# Substitutions in a minibinder against an NlpC/P60 domain-containing protein

The target is an NlpC/P60 domain-containing protein from Pseudomonadota.

Target sequence: MTDFQHSLITPSDVVYYVTNYRYGDNANGENNKFNCWGLLRDVQRRFFGINLPKTSLGDPLAELYSKQMKSGNWEMIDRPFHGCGVLMRSGNDPHCGVWLDFEGGGVLHCERGNGVLWQKEHELRASLYANLKFYRFKNG

Starting binder sequence: MTIVSKRDGELYLKIQIREYEKDGDTIYEALEFNLKTKEVFLQTIILDSKGNFKENKIEYLFTYQ

Computed backbone of the complex, before any changes:
Amino acid sequence: MTDFQHSLITPSDVVYYVTNYRYGDNANGENNKFNCWGLLRDVQRRFFGINLPKTSLGDPLAELYSKQMKSGNWEMIDRPFHGCGVLMRSGNDPHCGVWLDFEGGGVLHCERGNGVLWQKEHELRASLYANLKFYRFKNG
Amino acid sequence: MTIVSKRDGELYLKIQIREYEKDGDTIYEALEFNLKTKEVFLQTIILDSKGNFKENKIEYLFTYQ
């Protein structure tokens, strides 16, 4: 049996992120901080065997998305699946997170001011996030 | 297992109690238990028929021991 070598994510892992991490500019987990990309990258790496390409966290998220789509590493998809990326907007500001199939589906993401949040789609809309788009990272 | 949520920096246990449609809108109701203060709130979120946000109402209900 040669299952992947990384842990499967559980609801307890989601609770751990929500309770133990805060928002930090350009943060990737050091000092218990993430920005939105840093959290997405950490979850996909630790629990889904996906190594997002290293990119500058200071770049606008739209440029990060364009680079991934141009490179063929990401594919836009119509419906979310467990571990897929989510791109959304808060006004004109791009934001991202990871979709997980707990409680009928939701997004784990890290935002300035509130830190790591677990929100279902209707809760994201109530927080004025819009234009949710889902992405599969292609490994090969 | 119910995943803990966070609002304004405080932790809540959130339990969805109803989801239904009324006049083309979709209504979501949940109880939010503030784990520090023990206050309980009813959150009502309403989306219109296209899934656009209409309302997010949070009402205090009671405090438990």

All structures here are predicted, and every binding outcome is computed from them rather than measured.

## The binder's first and fifth strands

The first variant is I3→R + V4→P, both in binder strand 1. I3 rests against target P11, V14, F102, E103 and W118 and makes a backbone hydrogen bond to E103, while V4 touches target V15. Predicted affinity increases, and this becomes the working design. R3 retains only W118 among the old partners, but hydrogen-bonds to its backbone and forms a salt bridge with target E123. P4 contacts both V15 and V18. Arginine plausibly suits this acidic neighborhood and proline the nonpolar valines, although their contributions cannot be separated.

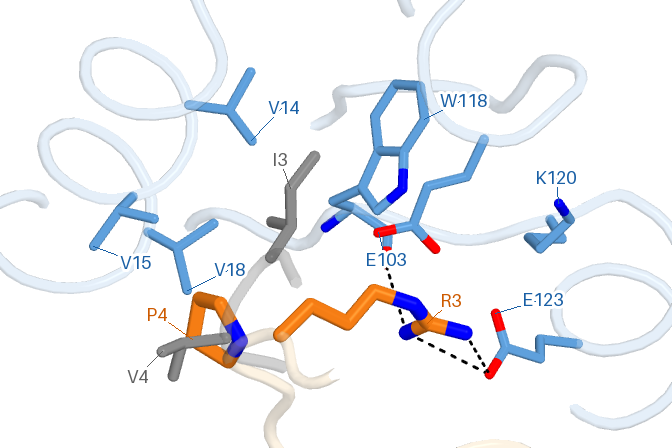
I3→R + V4→P near target V15, V18, E103, W118 and E123, with old side chains in gray, new ones in orange and target residues in blue. Here and below, any dashes link polar atoms that lie close in one sampled model; the text follows the consensus of the predictions, so the two can differ.

In binder strand 5, N56→H replaces an asparagine that lies against target A126. Predicted binding is essentially unchanged, so N56 stays. Histidine makes the same contact, suggesting that the small alanine offers little extra surface to a ring.

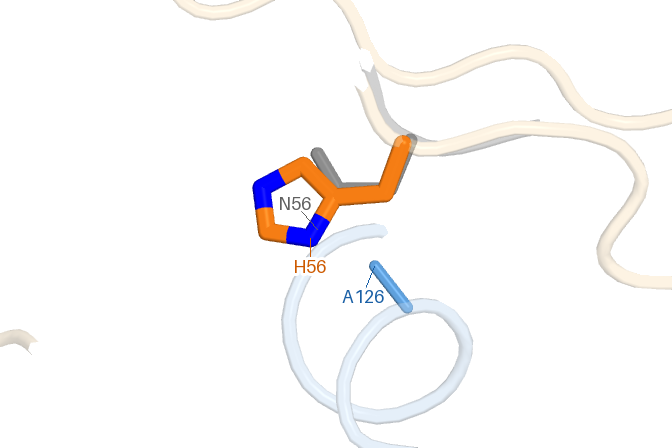
N56→H beside target A126.

D8→N removes a negative charge from a binder loop residue whose backbone hydrogen-bonds to target N114. The modelled interface is about as good as before, and D8 is retained. The bond persists with asparagine, as is reasonable for an interaction made by the main chain.

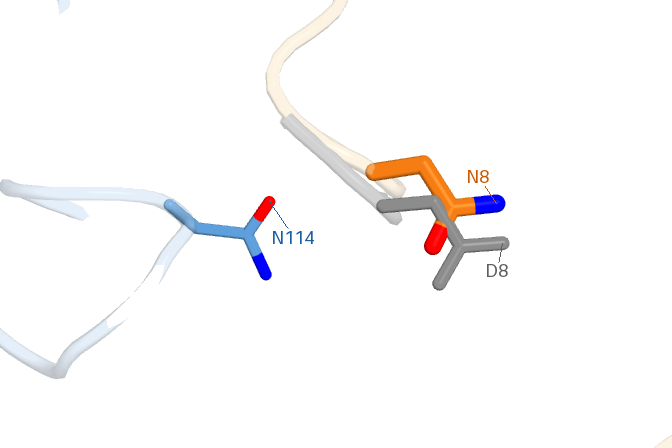
D8→N beside target N114.

The neighboring substitution, R7→N, shortens a strand 1 side chain that only grazes target N114. Predicted affinity decreases sharply, and the variant is dropped. It has no reliable placement on the target, an effect that the arginine's marginal contact does not explain.

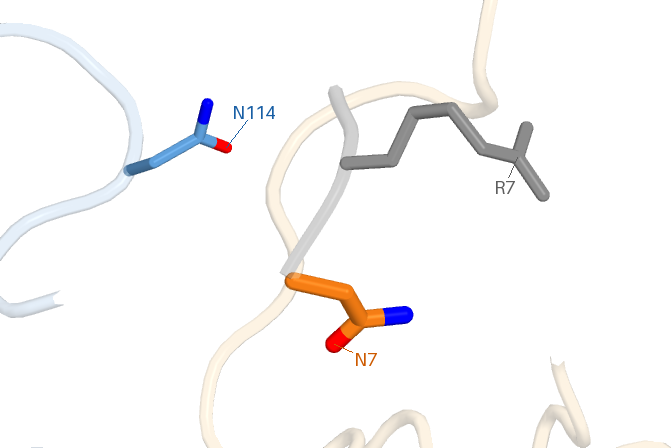
R7→N near target N114, overlaid on the working design's pose.

## The binder loop facing target R125 to L128

Y28→N + F53→G replaces two aromatic binder residues. Y28, in strand 3, leans on target H122, and F53, in a loop, covers target R125, A126 and L128. The variant is expected to be a much weaker binder and is not kept. N28 still meets H122, whereas G53 merely brushes R125. Lost nonpolar packing and a more flexible loop are plausible causes, but the tyrosine's removal may also matter.

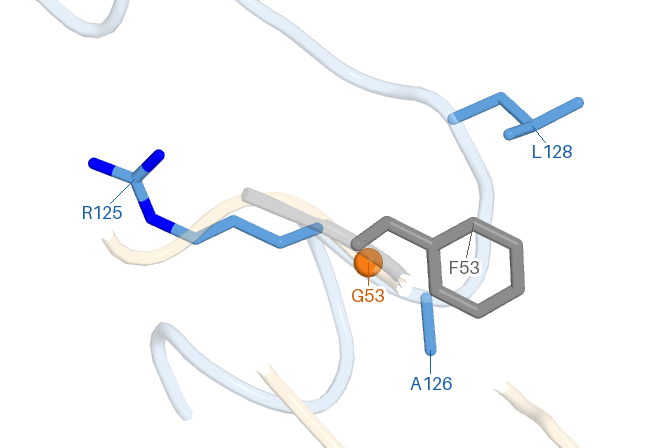
F53→G with target R125, A126 and L128.

K6→N + F53→I alters the same phenylalanine together with a strand 1 lysine. Binder K6 hydrogen-bonds to the backbone of target V18, N114 and V116 and lies along V18, N114 and L117. The pair is predicted to diminish binding greatly and is set aside. No dependable complex emerges. Asparagine's shorter reach and isoleucine's branching close to the backbone could each contribute.

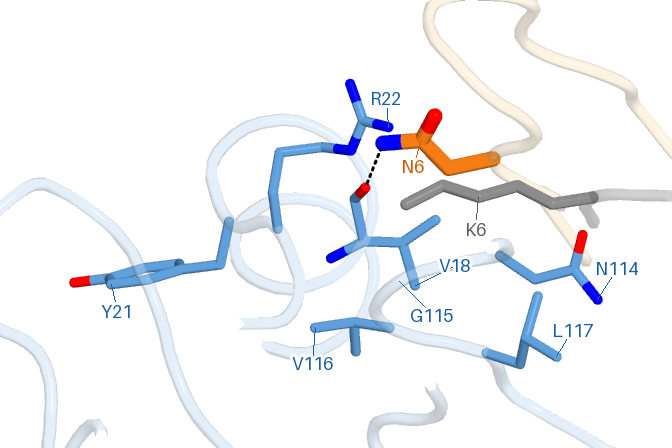
K6→N with target V18, N114, V116 and L117.

On its own, F53→D puts a carboxylate where the binder's ring contacts target R125, A126 and L128. Predicted binding is strongly reduced, and F53 remains. The model cannot settle on a bound arrangement. Although R125 is positively charged, the site probably favors nonpolar packing over a short acid that is costly to strip of water.

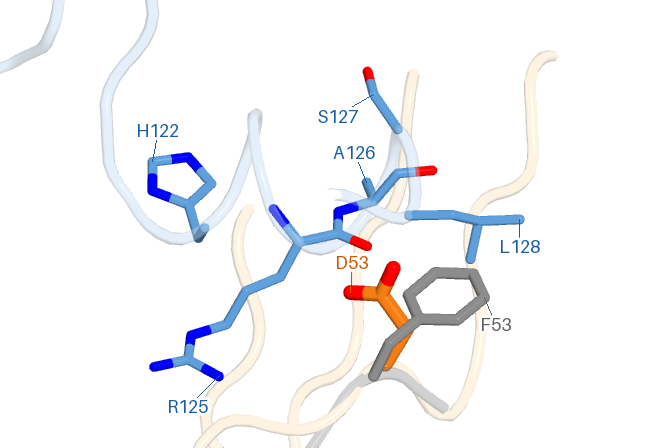
F53→D near target R125, A126 and L128, overlaid on the working design's pose.

## Binder strand 1 beside target N114

R7→K preserves the positive charge of the binder residue that skims target N114. Predicted affinity decreases, and the arginine is kept. K7 hardly touches N114 either, but its neighbors shift. Binder K6 loses its contacts with target V116 and L117, and binder G9 loses a backbone hydrogen bond to N114. K6 gains a bond to the backbone of target Y21, and binder K14 gains packing against target E123. Arginine may therefore help indirectly, by positioning this strand and loop.

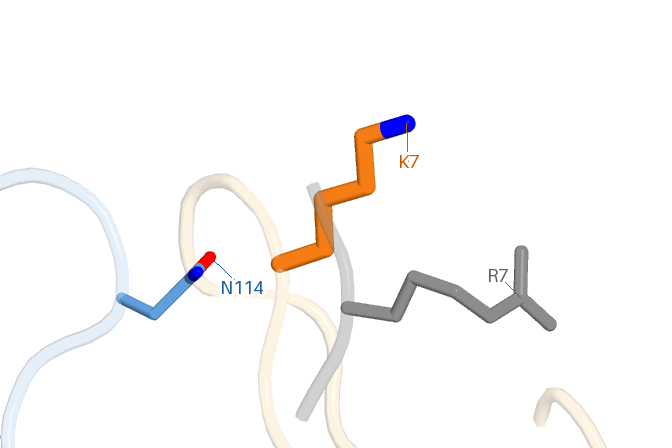
R7→K beside target N114.

R7→V exchanges the same glancing contact with target N114 for a short, nonpolar side chain of a kind common in strands. This is predicted to diminish binding severely and is not adopted. The binder's position on the target becomes uncertain. Across asparagine, lysine and valine, the residue most like arginine costs least, which suggests that length and charge matter without being sufficient.

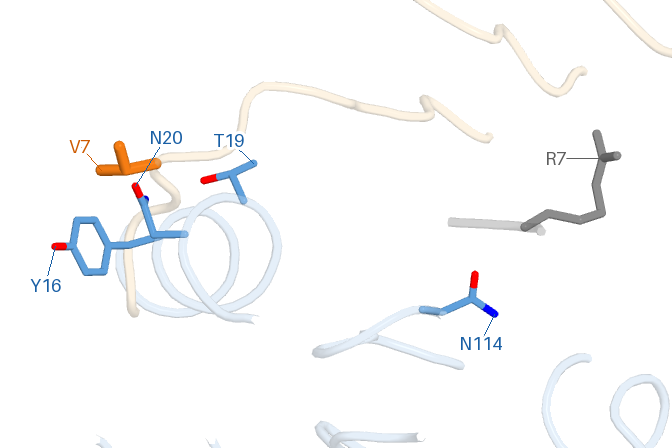
R7→V near target Y16, T19, N20 and N114, overlaid on the working design's pose.

K6→N now appears alone, replacing the binder lysine that bonds to the backbone of target V18, N114 and V116. The modelled interface deteriorates, so K6 stays. N6 maintains the bonds to N114 and V116 and the packing on N114 and L117, but loses V18 entirely, probably because it is too short. The decline is smaller than with K6→N + F53→I, implying that isoleucine adds a penalty in that pair.

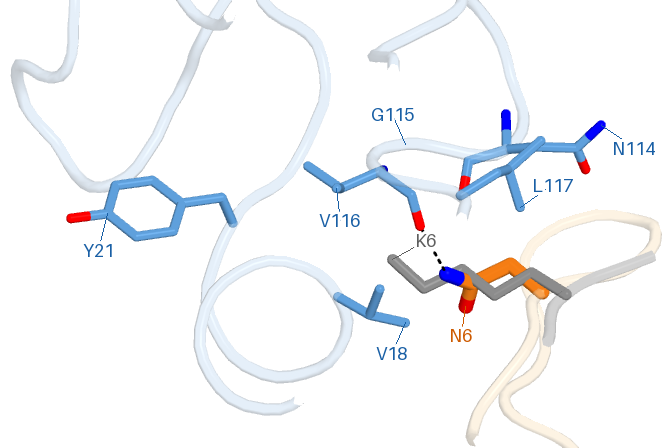
K6→N with target V18, Y21, N114, V116 and L117.

## Contacts along target H122 to L128

F53→L places an aliphatic side chain where the binder's phenylalanine spans target R125, A126 and L128. Predicted binding is improved, and L53 enters the working design. Leucine packs against A126 alone, so contact extent does not account for the gain. It may simply fit the loop better, being nonpolar, unlike aspartate, and branching farther from the backbone than isoleucine.

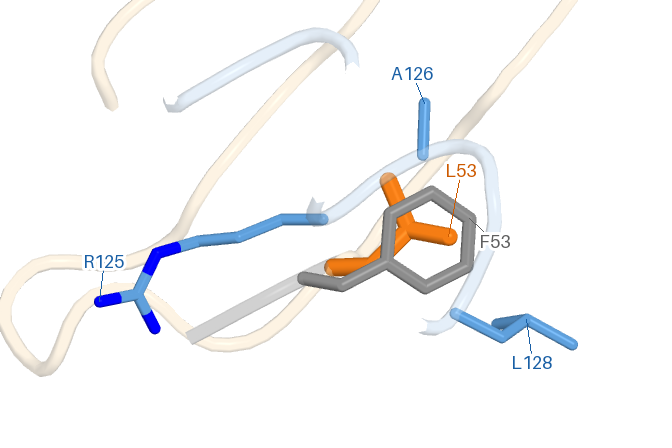
F53→L with target R125, A126 and L128.

R3→Y + L47→A changes binder strands 1 and 4. In the current model, R3 forms salt bridges with target E103 and E123 and rests on W118, while L47 contacts target H122. The variant is expected to be a far weaker binder and is discarded. It yields no trustworthy pose. Tyrosine cannot supply the charge pairing and alanine offers little packing surface, so either substitution could be responsible.

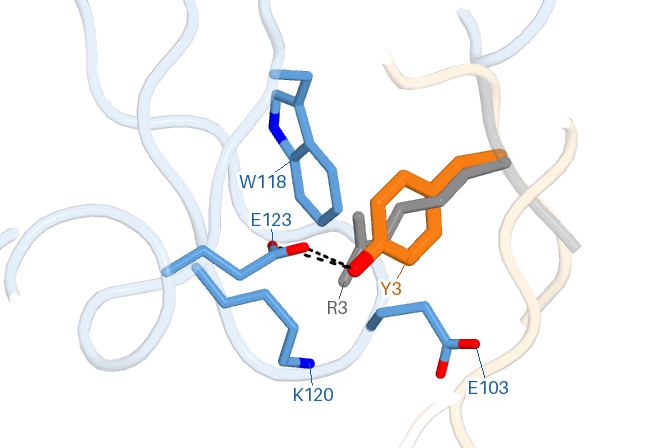
R3→Y with target E103, W118, K120 and E123.

R7→E + G51→P reverses the binder charge next to target N114 and replaces a loop glycine whose backbone hydrogen-bonds to target R125. Predicted affinity decreases steeply, and neither substitution is carried forward. The complex is too uncertain for contacts to be assigned. Proline restricts the backbone and lacks an amide hydrogen, which could disrupt the loop, but the sensitivity of position 7 might be explanation enough.

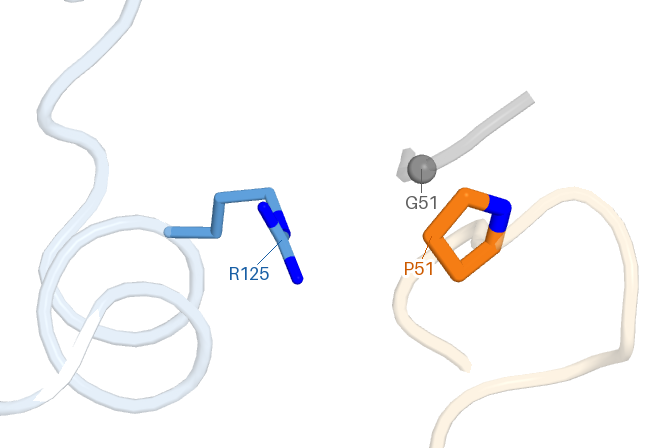
G51→P beside target R125.

## The surface around target E103, K120 and A126

At the binder's N terminus, M1→N replaces a methionine lying against target E103. The substitution is predicted to boost binding and joins the working design. N1 makes only faint contact with E103, so no new interaction explains the result. A small polar residue may be better suited to a chain end beside a charged group.

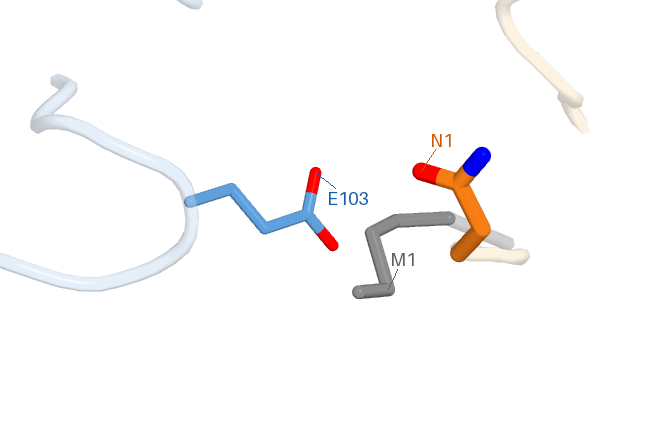
M1→N beside target E103.

N56→H recurs in this updated background, where binder N56 still touches target A126. Predicted binding is again about unchanged, and N56 remains. H56 keeps the packing and adds a hydrogen bond to the A126 backbone, while binder N1 settles against target E103. An additional hydrogen bond need not bring a net gain, perhaps because it replaces one made with water.

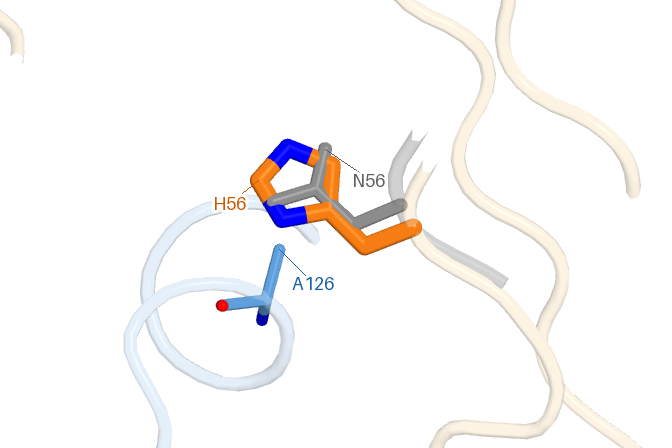
N56→H with target A126.

Q16→D + D25→N adds an acid to binder strand 2 and removes one from strand 3. Q16 scarcely reaches target K120 and H122, and D25 has no persistent target contact. The modelled interface improves, and both substitutions are kept. D16 forms a salt bridge with target K120, although it also approaches the like charges of E103 and E123. Binder R3 now packs against K120, close to its positive charge, and binder L11 loses contact with target T19. The new salt bridge may outweigh the repulsions within this cluster of charges, but an indirect contribution from N25 cannot be excluded.

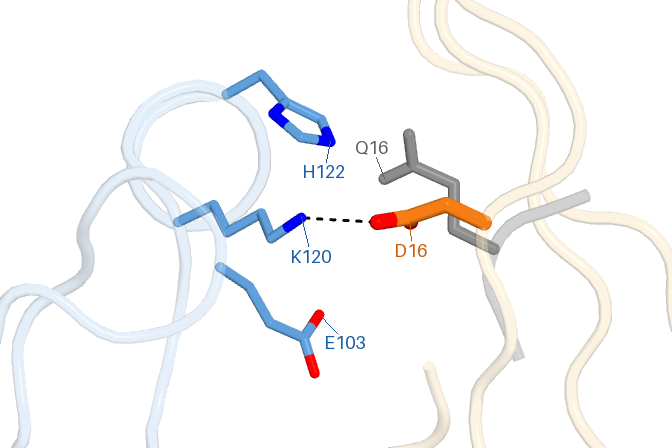
Q16→D with target E103, K120 and H122.

## What the target favors in a binder

The best design overall carries M1→N + I3→R + V4→P + Q16→D + D25→N + F53→L. It has a confidently modelled interface and is expected to be a much stronger binder than the starting design.

Final binder sequence: NTRPSKRDGELYLKIDIREYEKDGNTIYEALEFNLKTKEVFLQTIILDSKGNLKENKIEYLFTYQ

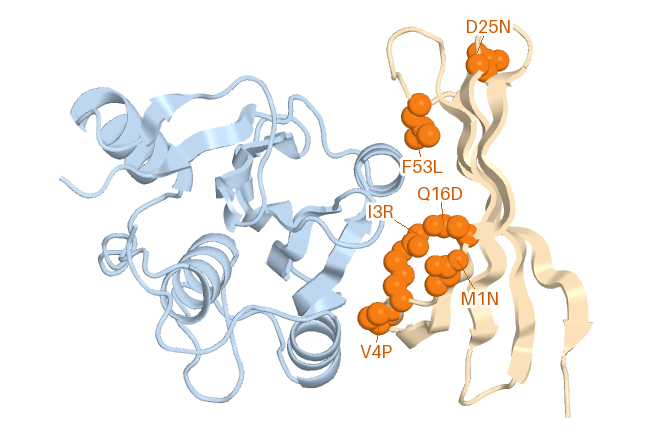
The final complex, with the target in pale blue, the binder in pale orange and side chains that differ from the start as orange spheres.

The predictions favor complementary charges around target E103, K120 and E123. Binder R3 pairs with both glutamates and packs on W118, K14 pairs with E123, and D16 pairs with K120. Nearby, P4 covers target V15 and V18, and asparagine is preferred to methionine at binder position 1. Support for R3, P4 and D16 comes only from paired substitutions, and K14 is never varied.

Near target N114, the models favor long, basic binder residues. K6 reaches the backbone of target V18, N114 and V116, and R7 is preferred to every replacement tried, despite its slight direct contact.

Along target H122 to A126, the favored design presents largely nonpolar side chains: Y28, I45 and L47 against H122, and I45 and L53 against A126. Binder G51 adds a backbone hydrogen bond to target R125. Binder positions 8 and 56 tolerate asparagine and histidine, respectively, with no clear predicted benefit.

The predictions argue against shortening K6 to asparagine, replacing R7, or placing aspartate at binder position 53. Glycine or isoleucine at 53, asparagine at 28, tyrosine at 3, alanine at 47 and proline at 51 also warrant caution, although each appears only in a disfavored pair.